Minibinder variants against a DUF2267 domain-containing protein

A phenylalanine on a loop rich in glycine and proline marked the binding site on the target, a DUF2267 domain-containing protein. Helices bearing both acidic and basic side chains flanked the loop.

Target sequence: MDDNQFIDLVATRAGTSAEQATALTRATLTTLAERIDGGEARDLADQLPEALRPYAFGPGETAERFGLDVFVERVSGRAEVDVDQARDGVTAVLDVLREALAADAYEQVVAQLPGEFGEVADQSAPYVERTR

Starting 88-residue minibinder: SSYPARRLEEYRKILQEAVRTGKASKKEVRSWVREVLDESAEEVDNEYAELMAQKLKDALEEPDFDKKEALKLGLRLINYVDYLKRKQ

Predicted structure:
């Protein structure tokens, strides 16, 4: 999957423009890189399209410990969208990551996240129909 | 002359300390992050590293830039450059 395909899927699933989907994708990867250890971030980067890879690096080696509410708030600020749009963006990006990554790589990333992310990470399609 | 990879590691330590203490001036932060940008360009020839570096350079020109975020972006760039070099 290349970066254009990745962004197009995020745009569709989050119900946004390609420009806003790009911002949501970059913000989610940046925030994810803060929430997982540096080793997991490098493993994630190995499987990302090259244009998205720079966003998978945090400032240090040790994960910050924060929950879903803080994660969504950081994405909201970084993408300059409201919290509801950020939550939809995070859900969409995790859904596309599940398709873009090898299954074991995706599971390793999700295993680093607190349990409340499990419900977000497992959702795939029904939200798009429900937002019509 | 210095070793390019060693110079980025020296700047990593400077930026990490500045994040920890919060005591660096905007002038110091701008100077150190600009050196990180220059050293990164010497270490790798990568289009996305150049784009990241240019965005950070432009952000530093704003008189009200956020010191802590600029330091962290500098550290992210160092980590990305290290990754690119290890994958050669």
């Amino acid at each position: 999957m290349d970066d254009n395909q990745f962004i197009d899927l995020v745009a569709t699933r989050a119900g946004t423009s390609a420009e806003q989907a790009t911002a949501l994708t970059r913000a989610t990867l940046t925030t994810l890189a803060e929430r997982i250890d540096g080793g997991e971030a490098r493993d994630l980067a190995d499987q990302l399209p090259e244009a998205l890879r720079p966003y998978a690096f945090g400032p240090g080696e040790t994960a910050e410990r924060f929950g879903l509410d803080v994660f969504v708030e950081r994405v909201s600020g970084r993408a300059e969208v409201d919290v509801d749009q950020a939550r939809d963006g995070v859900t969409a990006v995790l859904d596309v990551l599940r398709e873009a990554l090898a299954a074991d790589a995706y599971e390793q990333v999700v295993a680093q996240l607190p349990g409340e992310f499990g419900e977000v990470a497992d959702q795939s399609a029904p939200y798009v129909e429900r937002t019509r | 002359s210095s070793y390019p990879a060693r110079r980025l590691e020296e700047y990593r330590k400077i930026l990490q300390e500045a994040v920890r203490t919060g005591k660096a001036s905007k002038k110091e932060v701008r100077s150190w992050v600009r050196e990180v940008l220059d050293e990164s360009a010497e270490e790798v020839d990568n289009e996305y590293a150049e784009l990241m570096a240019q965005k950070l350079k432009d952000a530093l020109e704003e008189p009200d830039f956020d010191k802590k975020e600029a330091l962290k972006l500098g550290l992210r760039l160092i980590n990305y450059v290290d990754y690119l070099k290890r994958k050669q």

All structures and binding outcomes described here came from computational prediction, and none was measured.

The starting design laid its helix 4 across that phenylalanine, target F57, while its helix 3 lay beside target E50, A51 and P54. Each trial made a pair of mutations in the parent, meaning the best design up to that point.

Trial 1. R76K and Y83M changed helix 4. Binder R76 had rested on target F57, G58 and P59, hydrogen bonded to the F57 backbone and formed a salt bridge with E34, close to the like charge of R78. Binder Y83 had lain against target A45, R53 and F57 and hydrogen bonded to D46. The variant was expected to be a much weaker binder. It could not be placed reliably on the target, so the cause was uncertain, though losing the tyrosine's ring and hydroxyl may have contributed.

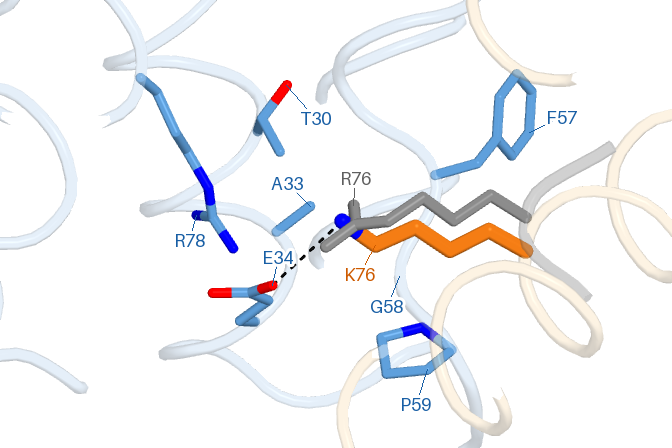
R76K near target E34, F57 and R78, with the old side chain gray, the new one orange and target residues blue. Here and below, any dashes link polar atoms that lie close in one sampled model; the text follows the consensus of the predictions, so the two can differ.

Trial 2. R76E reversed the charge that had paired with target E34, and N79I replaced a helix 4 asparagine that touched target F57 and hydrogen bonded to the G58 backbone. A far weaker binder was predicted, with no dependable bound arrangement. An isoleucine side chain cannot make that hydrogen bond, and the glutamate may have been repelled by E34.

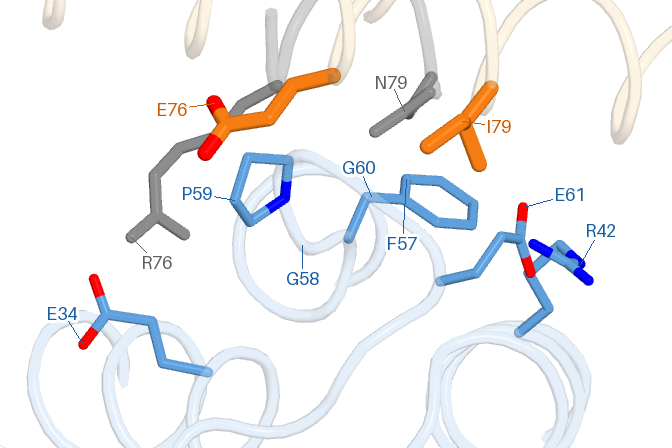
R76E and N79I with target E34, F57, G58 and P59.

Trial 3. N46E altered a binder loop residue that only grazed target E50, while Y80E replaced a helix 4 ring seated on target P54 and F57. This design was expected to bind much more weakly, and its position on the target was left unresolved. A carboxylate was probably a poor match for the nonpolar rings of proline and phenylalanine.

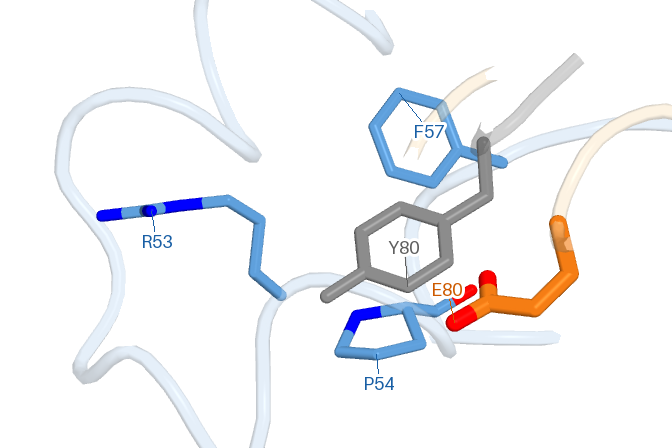
Y80E beside target R53, P54 and F57.

Trial 4. Y80F removed the hydroxyl from the ring on target P54 and F57, and R86E reversed a helix 4 charge near target R42. Predicted binding was about the same, and the parent was retained. Binder F80 kept the tyrosine's packing, while E86 found no lasting partner. The hydroxyl therefore seemed dispensable, unless the two mutations had offsetting effects.

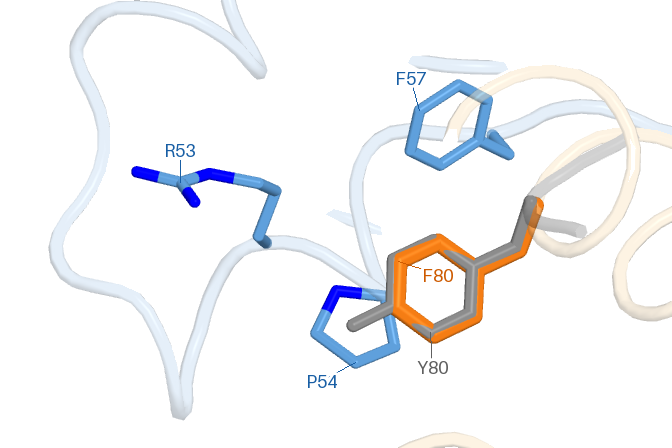
Y80F beside target R53, P54 and F57.

Trial 5. M52S shortened a helix 3 residue that brushed target P54, and Y83E replaced the tyrosine spanning target A45, D46, R53 and F57. The result was expected to be a much weaker binder. Binder S52 made no stable contact, and E83 still touched F57 but brought a negative charge close to D46. Binder Y48 shifted from target E50 and A51 toward Y55, and R76 lost its backbone hydrogen bond. Repulsion and reduced packing at position 83 were plausible causes.

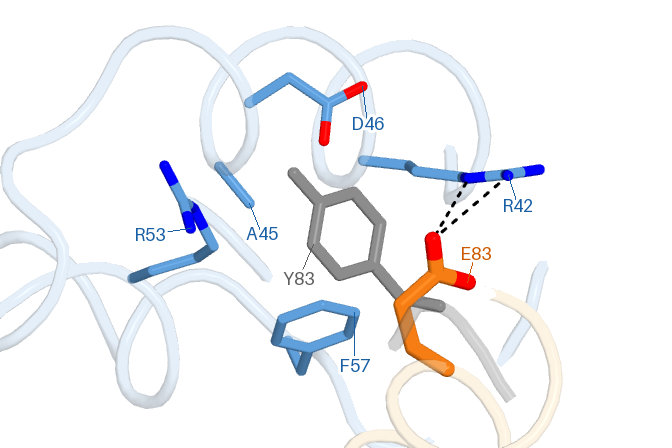
Y83E among target A45, D46, R53 and F57.

Trial 6. L75V trimmed a helix 4 leucine lying on target P59, while Y83R put a positive charge in place of the tyrosine bonded to target D46. The prediction was for a far weaker binder. Binder V75 still reached P59, and R83 touched target F57 and formed a salt bridge with D46, but no longer packed against A45 or R53. A complementary charge apparently could not replace the ring's fit, although the smaller valine may also have cost something.

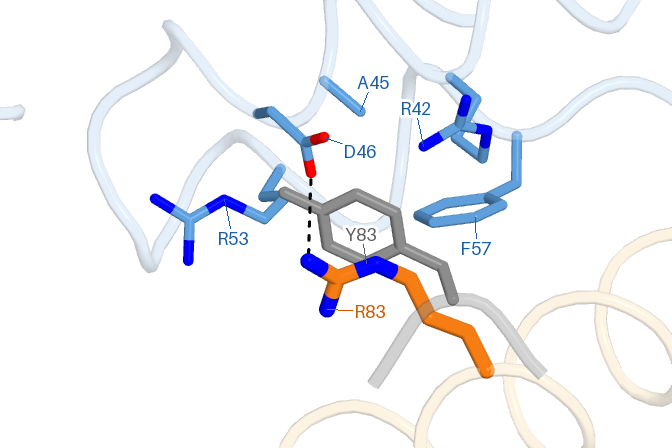
Y83R among target A45, D46, R53 and F57.

Trial 7. R76D replaced the arginine that linked target E34 and the loop, and Y83Q replaced the tyrosine beside target D46 and F57. Much weaker binding was expected, and no trustworthy complex emerged. An acid near E34 and the loss of aromatic packing were both possible reasons.

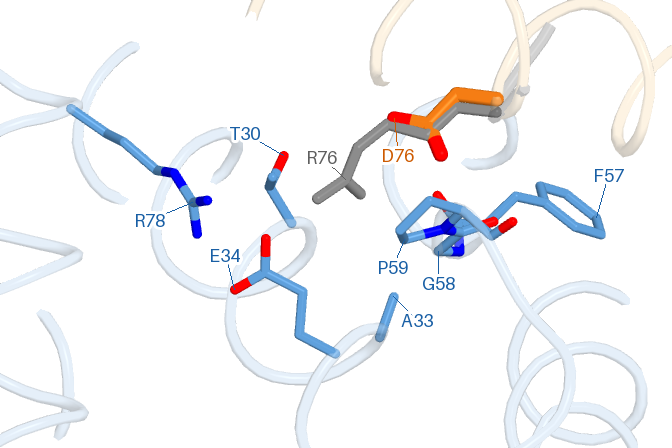
R76D, overlaid on the parent's pose, with target E34, F57, P59 and R78.

Trial 8. K55E reversed a helix 3 charge that sat near target R26, and R76A cut back the arginine that contacted target E34 and the loop from F57 to P59. This variant was expected to be a stronger binder and became the parent. Binder E55 formed a salt bridge with R26 and a hydrogen bond to target Y55, while A76 fitted against F57 and G58. Turning repulsion into attraction probably helped, as perhaps did removing a positive charge near target R78, but neither mutation was tested alone.

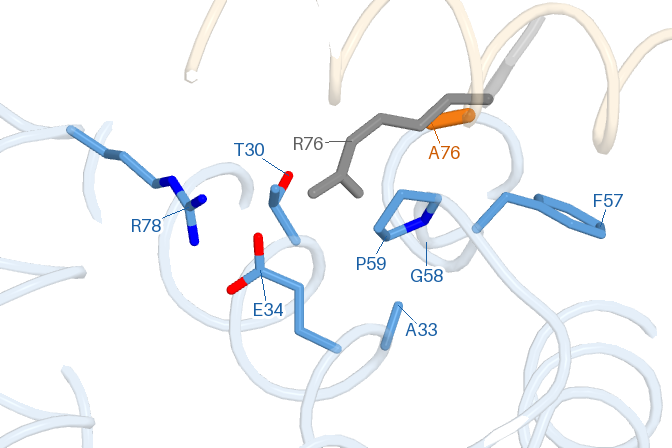
R76A with target E34, F57, G58 and R78.

Trial 9. K72L and K87R changed lysines on helix 4. In the new parent, K72 lay on target P59 and formed salt bridges with E34 and E64, near R74 and R78, while binder K87 paired with target D46. A weaker binder was predicted. Binder R87 preserved its salt bridge, but L72 kept only the P59 contact, and A76 came away from target F57. The lost charge pairs at position 72 offered the likeliest explanation.

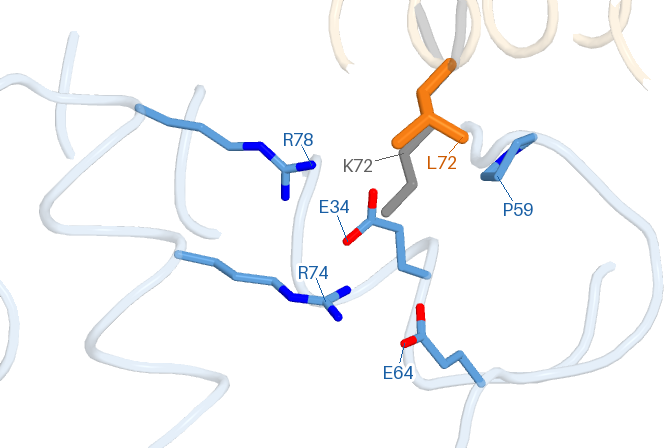
K72L with target E34, P59, E64, R74 and R78.

Trial 10. Y48E replaced a helix 3 tyrosine resting on target E50 and A51, and E55R reversed the charge paired with target R26. Together they were expected to give a weaker binder. Binder E48 touched E50, A51 and P54, while R55 kept a hydrogen bond to target Y55 but lost the salt bridge. Each mutation put like charges together, which may have accounted for the decline.

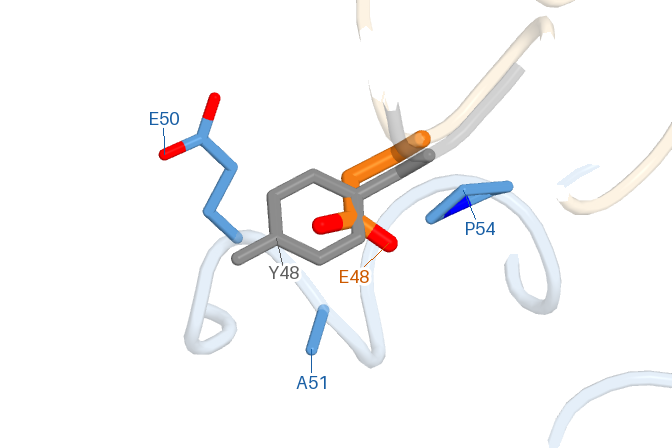
Y48E next to target E50, A51 and P54.

Trial 11. Y48L and Y80M put nonaromatic, hydrophobic side chains in place of the tyrosines on target E50 and A51 and on target P54 and F57, respectively. The design was expected to bind more weakly than the parent. Both replacements kept those neighbors, and L48 also reached P54, but binder N79 lost its packing with F57 and Y83 its packing with target A45. Flat rings may have been better at holding the surrounding interface in place.

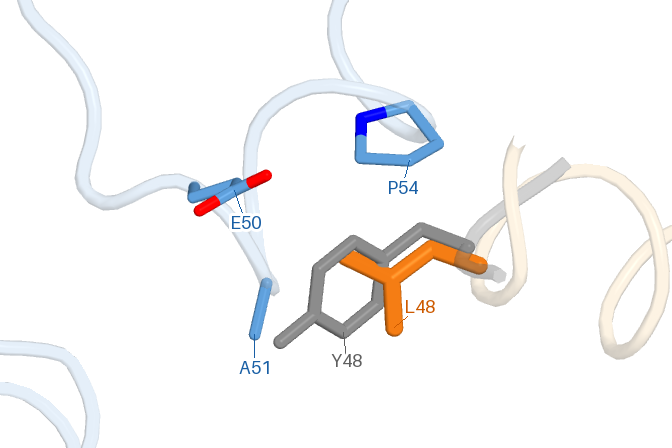
Y48L next to target E50, A51 and P54.

Trial 12. E55R replaced the glutamate bonded to target R26 and Y55, and A76I enlarged the alanine against target F57 and G58. Predicted binding weakened. Binder R55 faced the like charge of R26 and made no hydrogen bond to Y55. Binder I76 added contact with target P59, while Y83 slipped off target A45. As in trial 10, a positive charge at position 55 was a reasonable suspect.

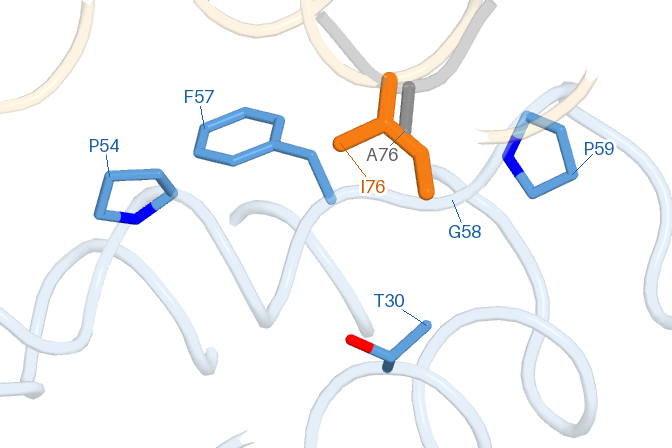
A76I with target F57, G58 and P59.

Trial 13. Y48E removed the ring lying on target E50 and A51, and Y80S removed the one covering target P54 and F57. A much weaker binder was expected. Binder E48 touched A51 and P54, S80 stayed against P54 and F57 with a hydrogen bond to the P54 backbone, and M52 reached target Y55. However, binder E55 lost its hydrogen bond and A76 lost contact with F57. Serine probably covered too little of this nonpolar patch, adding to any cost at position 48.

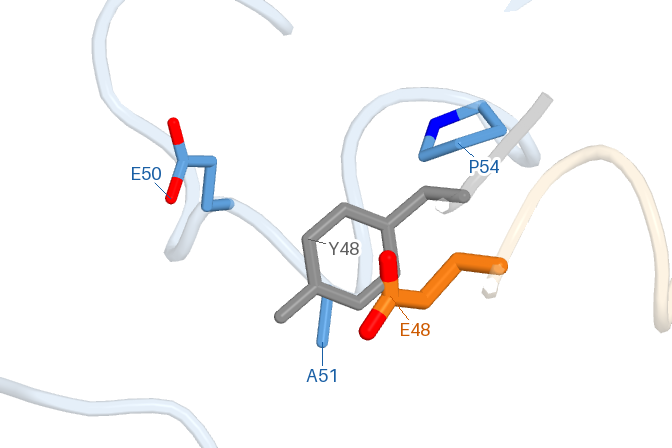
Y48E with target E50, A51 and P54.

Trial 14. Y48F took the hydroxyl off the ring on target E50 and A51, and E69K reversed a helix 4 charge that formed a salt bridge with target R78. The variant was predicted to be a far weaker binder. Binder F48 packed as the tyrosine had, whereas K69 had no consistent partner. Binder K72 also lost its bridge to target E64, and A76 its contact with target F57. This suggested that a disrupted charge network was involved, though Y48F could have shared the cost.

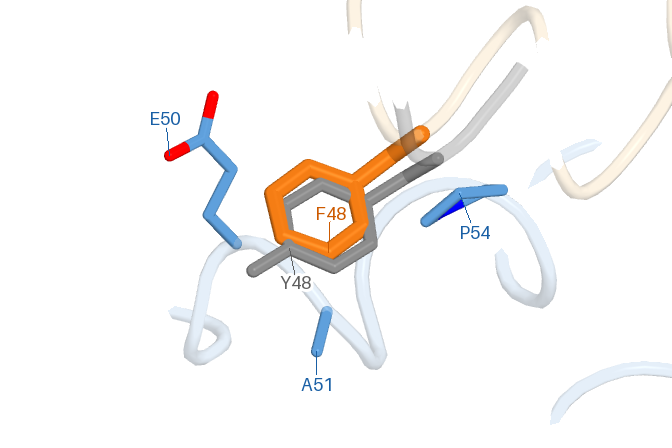
Y48F with target E50, A51 and P54.

Trial 15. K72H replaced the lysine bridging target E34 and E64, and Y80L replaced the ring on target P54 and F57. The expected result was a weaker binder. Binder H72 retained only contact with target P59, while L80 kept the tyrosine's neighbors. Histidine, being shorter and mostly uncharged, was probably unable to stand in for lysine between the acids.

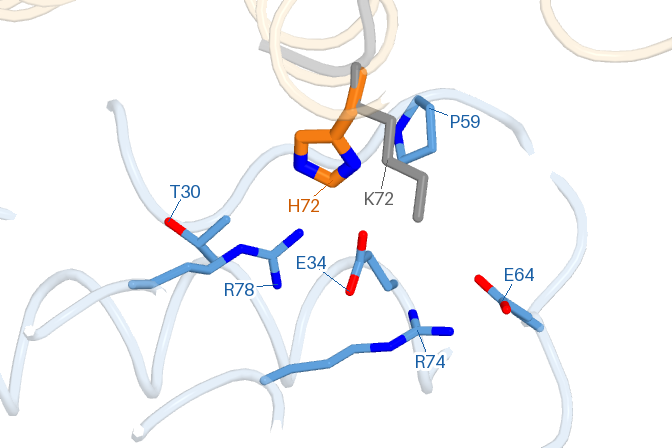
K72H with target E34, P59 and E64.

Trial 16. Q16K, in helix 1, and N46R, in a binder loop, added positive charges at residues that had just skimmed target P59 and E50, respectively. This design was expected to be a much weaker binder. Binder K16 still only skimmed P59, and R46 made no persistent contact. The contacts did not explain so large a change.

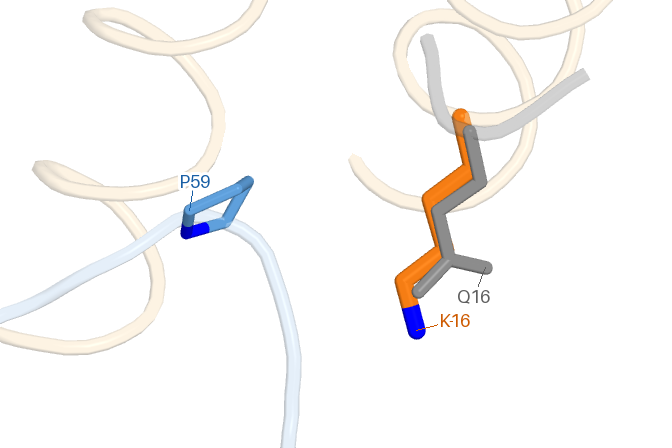
Q16K near target P59.

Trial 17. E39L changed a helix 2 residue with no regular target contact, and M52F replaced the helix 3 methionine that lay on target P54 in this parent. A stronger binder was predicted, and both mutations were carried forward. Binder F52 packed against target Y55 as well as P54, L39 still had no target partner, and E69 now sat near the like charge of target E34. Broader aromatic packing was a plausible source of the gain, although an indirect effect of L39 could not be excluded.

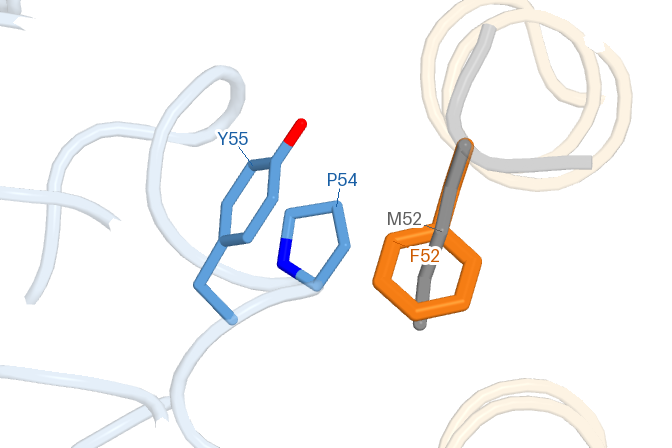
M52F beside target P54 and Y55.

Trial 18. Y48F altered the ring on target E50 and A51, and K72I replaced the lysine that lay on target P59 and paired with E34 and E64. Relative to the new parent, the variant was expected to be a weaker binder. Binder F48 kept its packing, but I72 made only glancing contacts with target T30, E34 and R78. Binder Q16 gained a hydrogen bond to the P59 backbone, while A76 and Y83 lost contact with target G58 and A45, respectively. The missing salt bridges again seemed a likely cause.

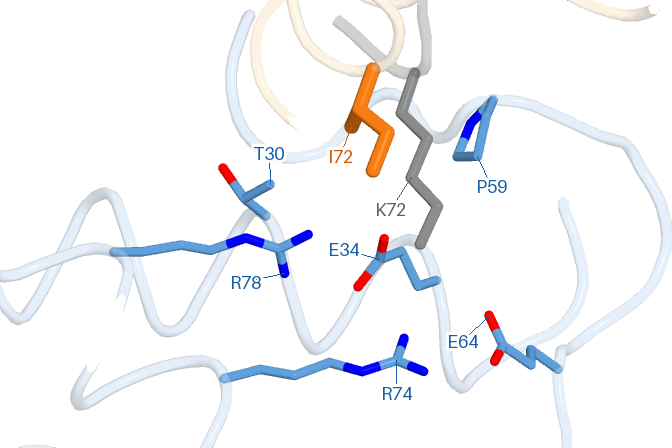
K72I with target T30, E34, P59, E64 and R78.

The best design overall came from trial 17 and carried E39L, M52F, K55E and R76A. It was expected to be a much stronger binder than the starting design, and its interface was predicted with confidence.

Final sequence: SSYPARRLEEYRKILQEAVRTGKASKKEVRSWVREVLDLSAEEVDNEYAELFAQELKDALEEPDFDKKEALKLGLALINYVDYLKRKQ

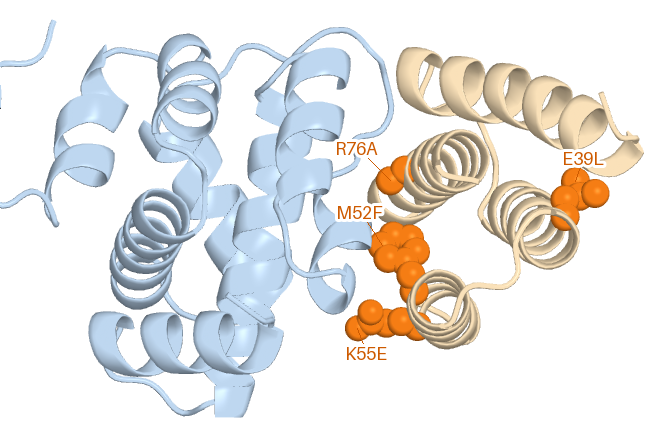
The whole final complex, with the target pale blue, the binder pale orange and the side chains that differ from the start as orange spheres.

For this target, the predictions favored aromatic side chains around its P54, Y55 and F57. On the binder, that meant phenylalanine at 52, tyrosine or phenylalanine at 80, and tyrosine at 83, where it could also hydrogen bond to target D46. Along the target loop, the best design used L75 against P59, a small A76 against F57 and G58, and N79 to reach the G58 backbone. Binder Y48 covered target E50 and A51 at the edge.

Around this core, the predictions favored complementary charges: binder E55 with target R26, binder E69 with target R78, binder K72 with target E34 and E64, and a basic residue at 87 with target D46. They disfavored variants with a positive charge at binder position 55 or 69, an uncharged residue at 72, an acid at 76, or no aromatic ring at 80 or 83. Because mutations always came in pairs, these preferences for single positions remained inferences.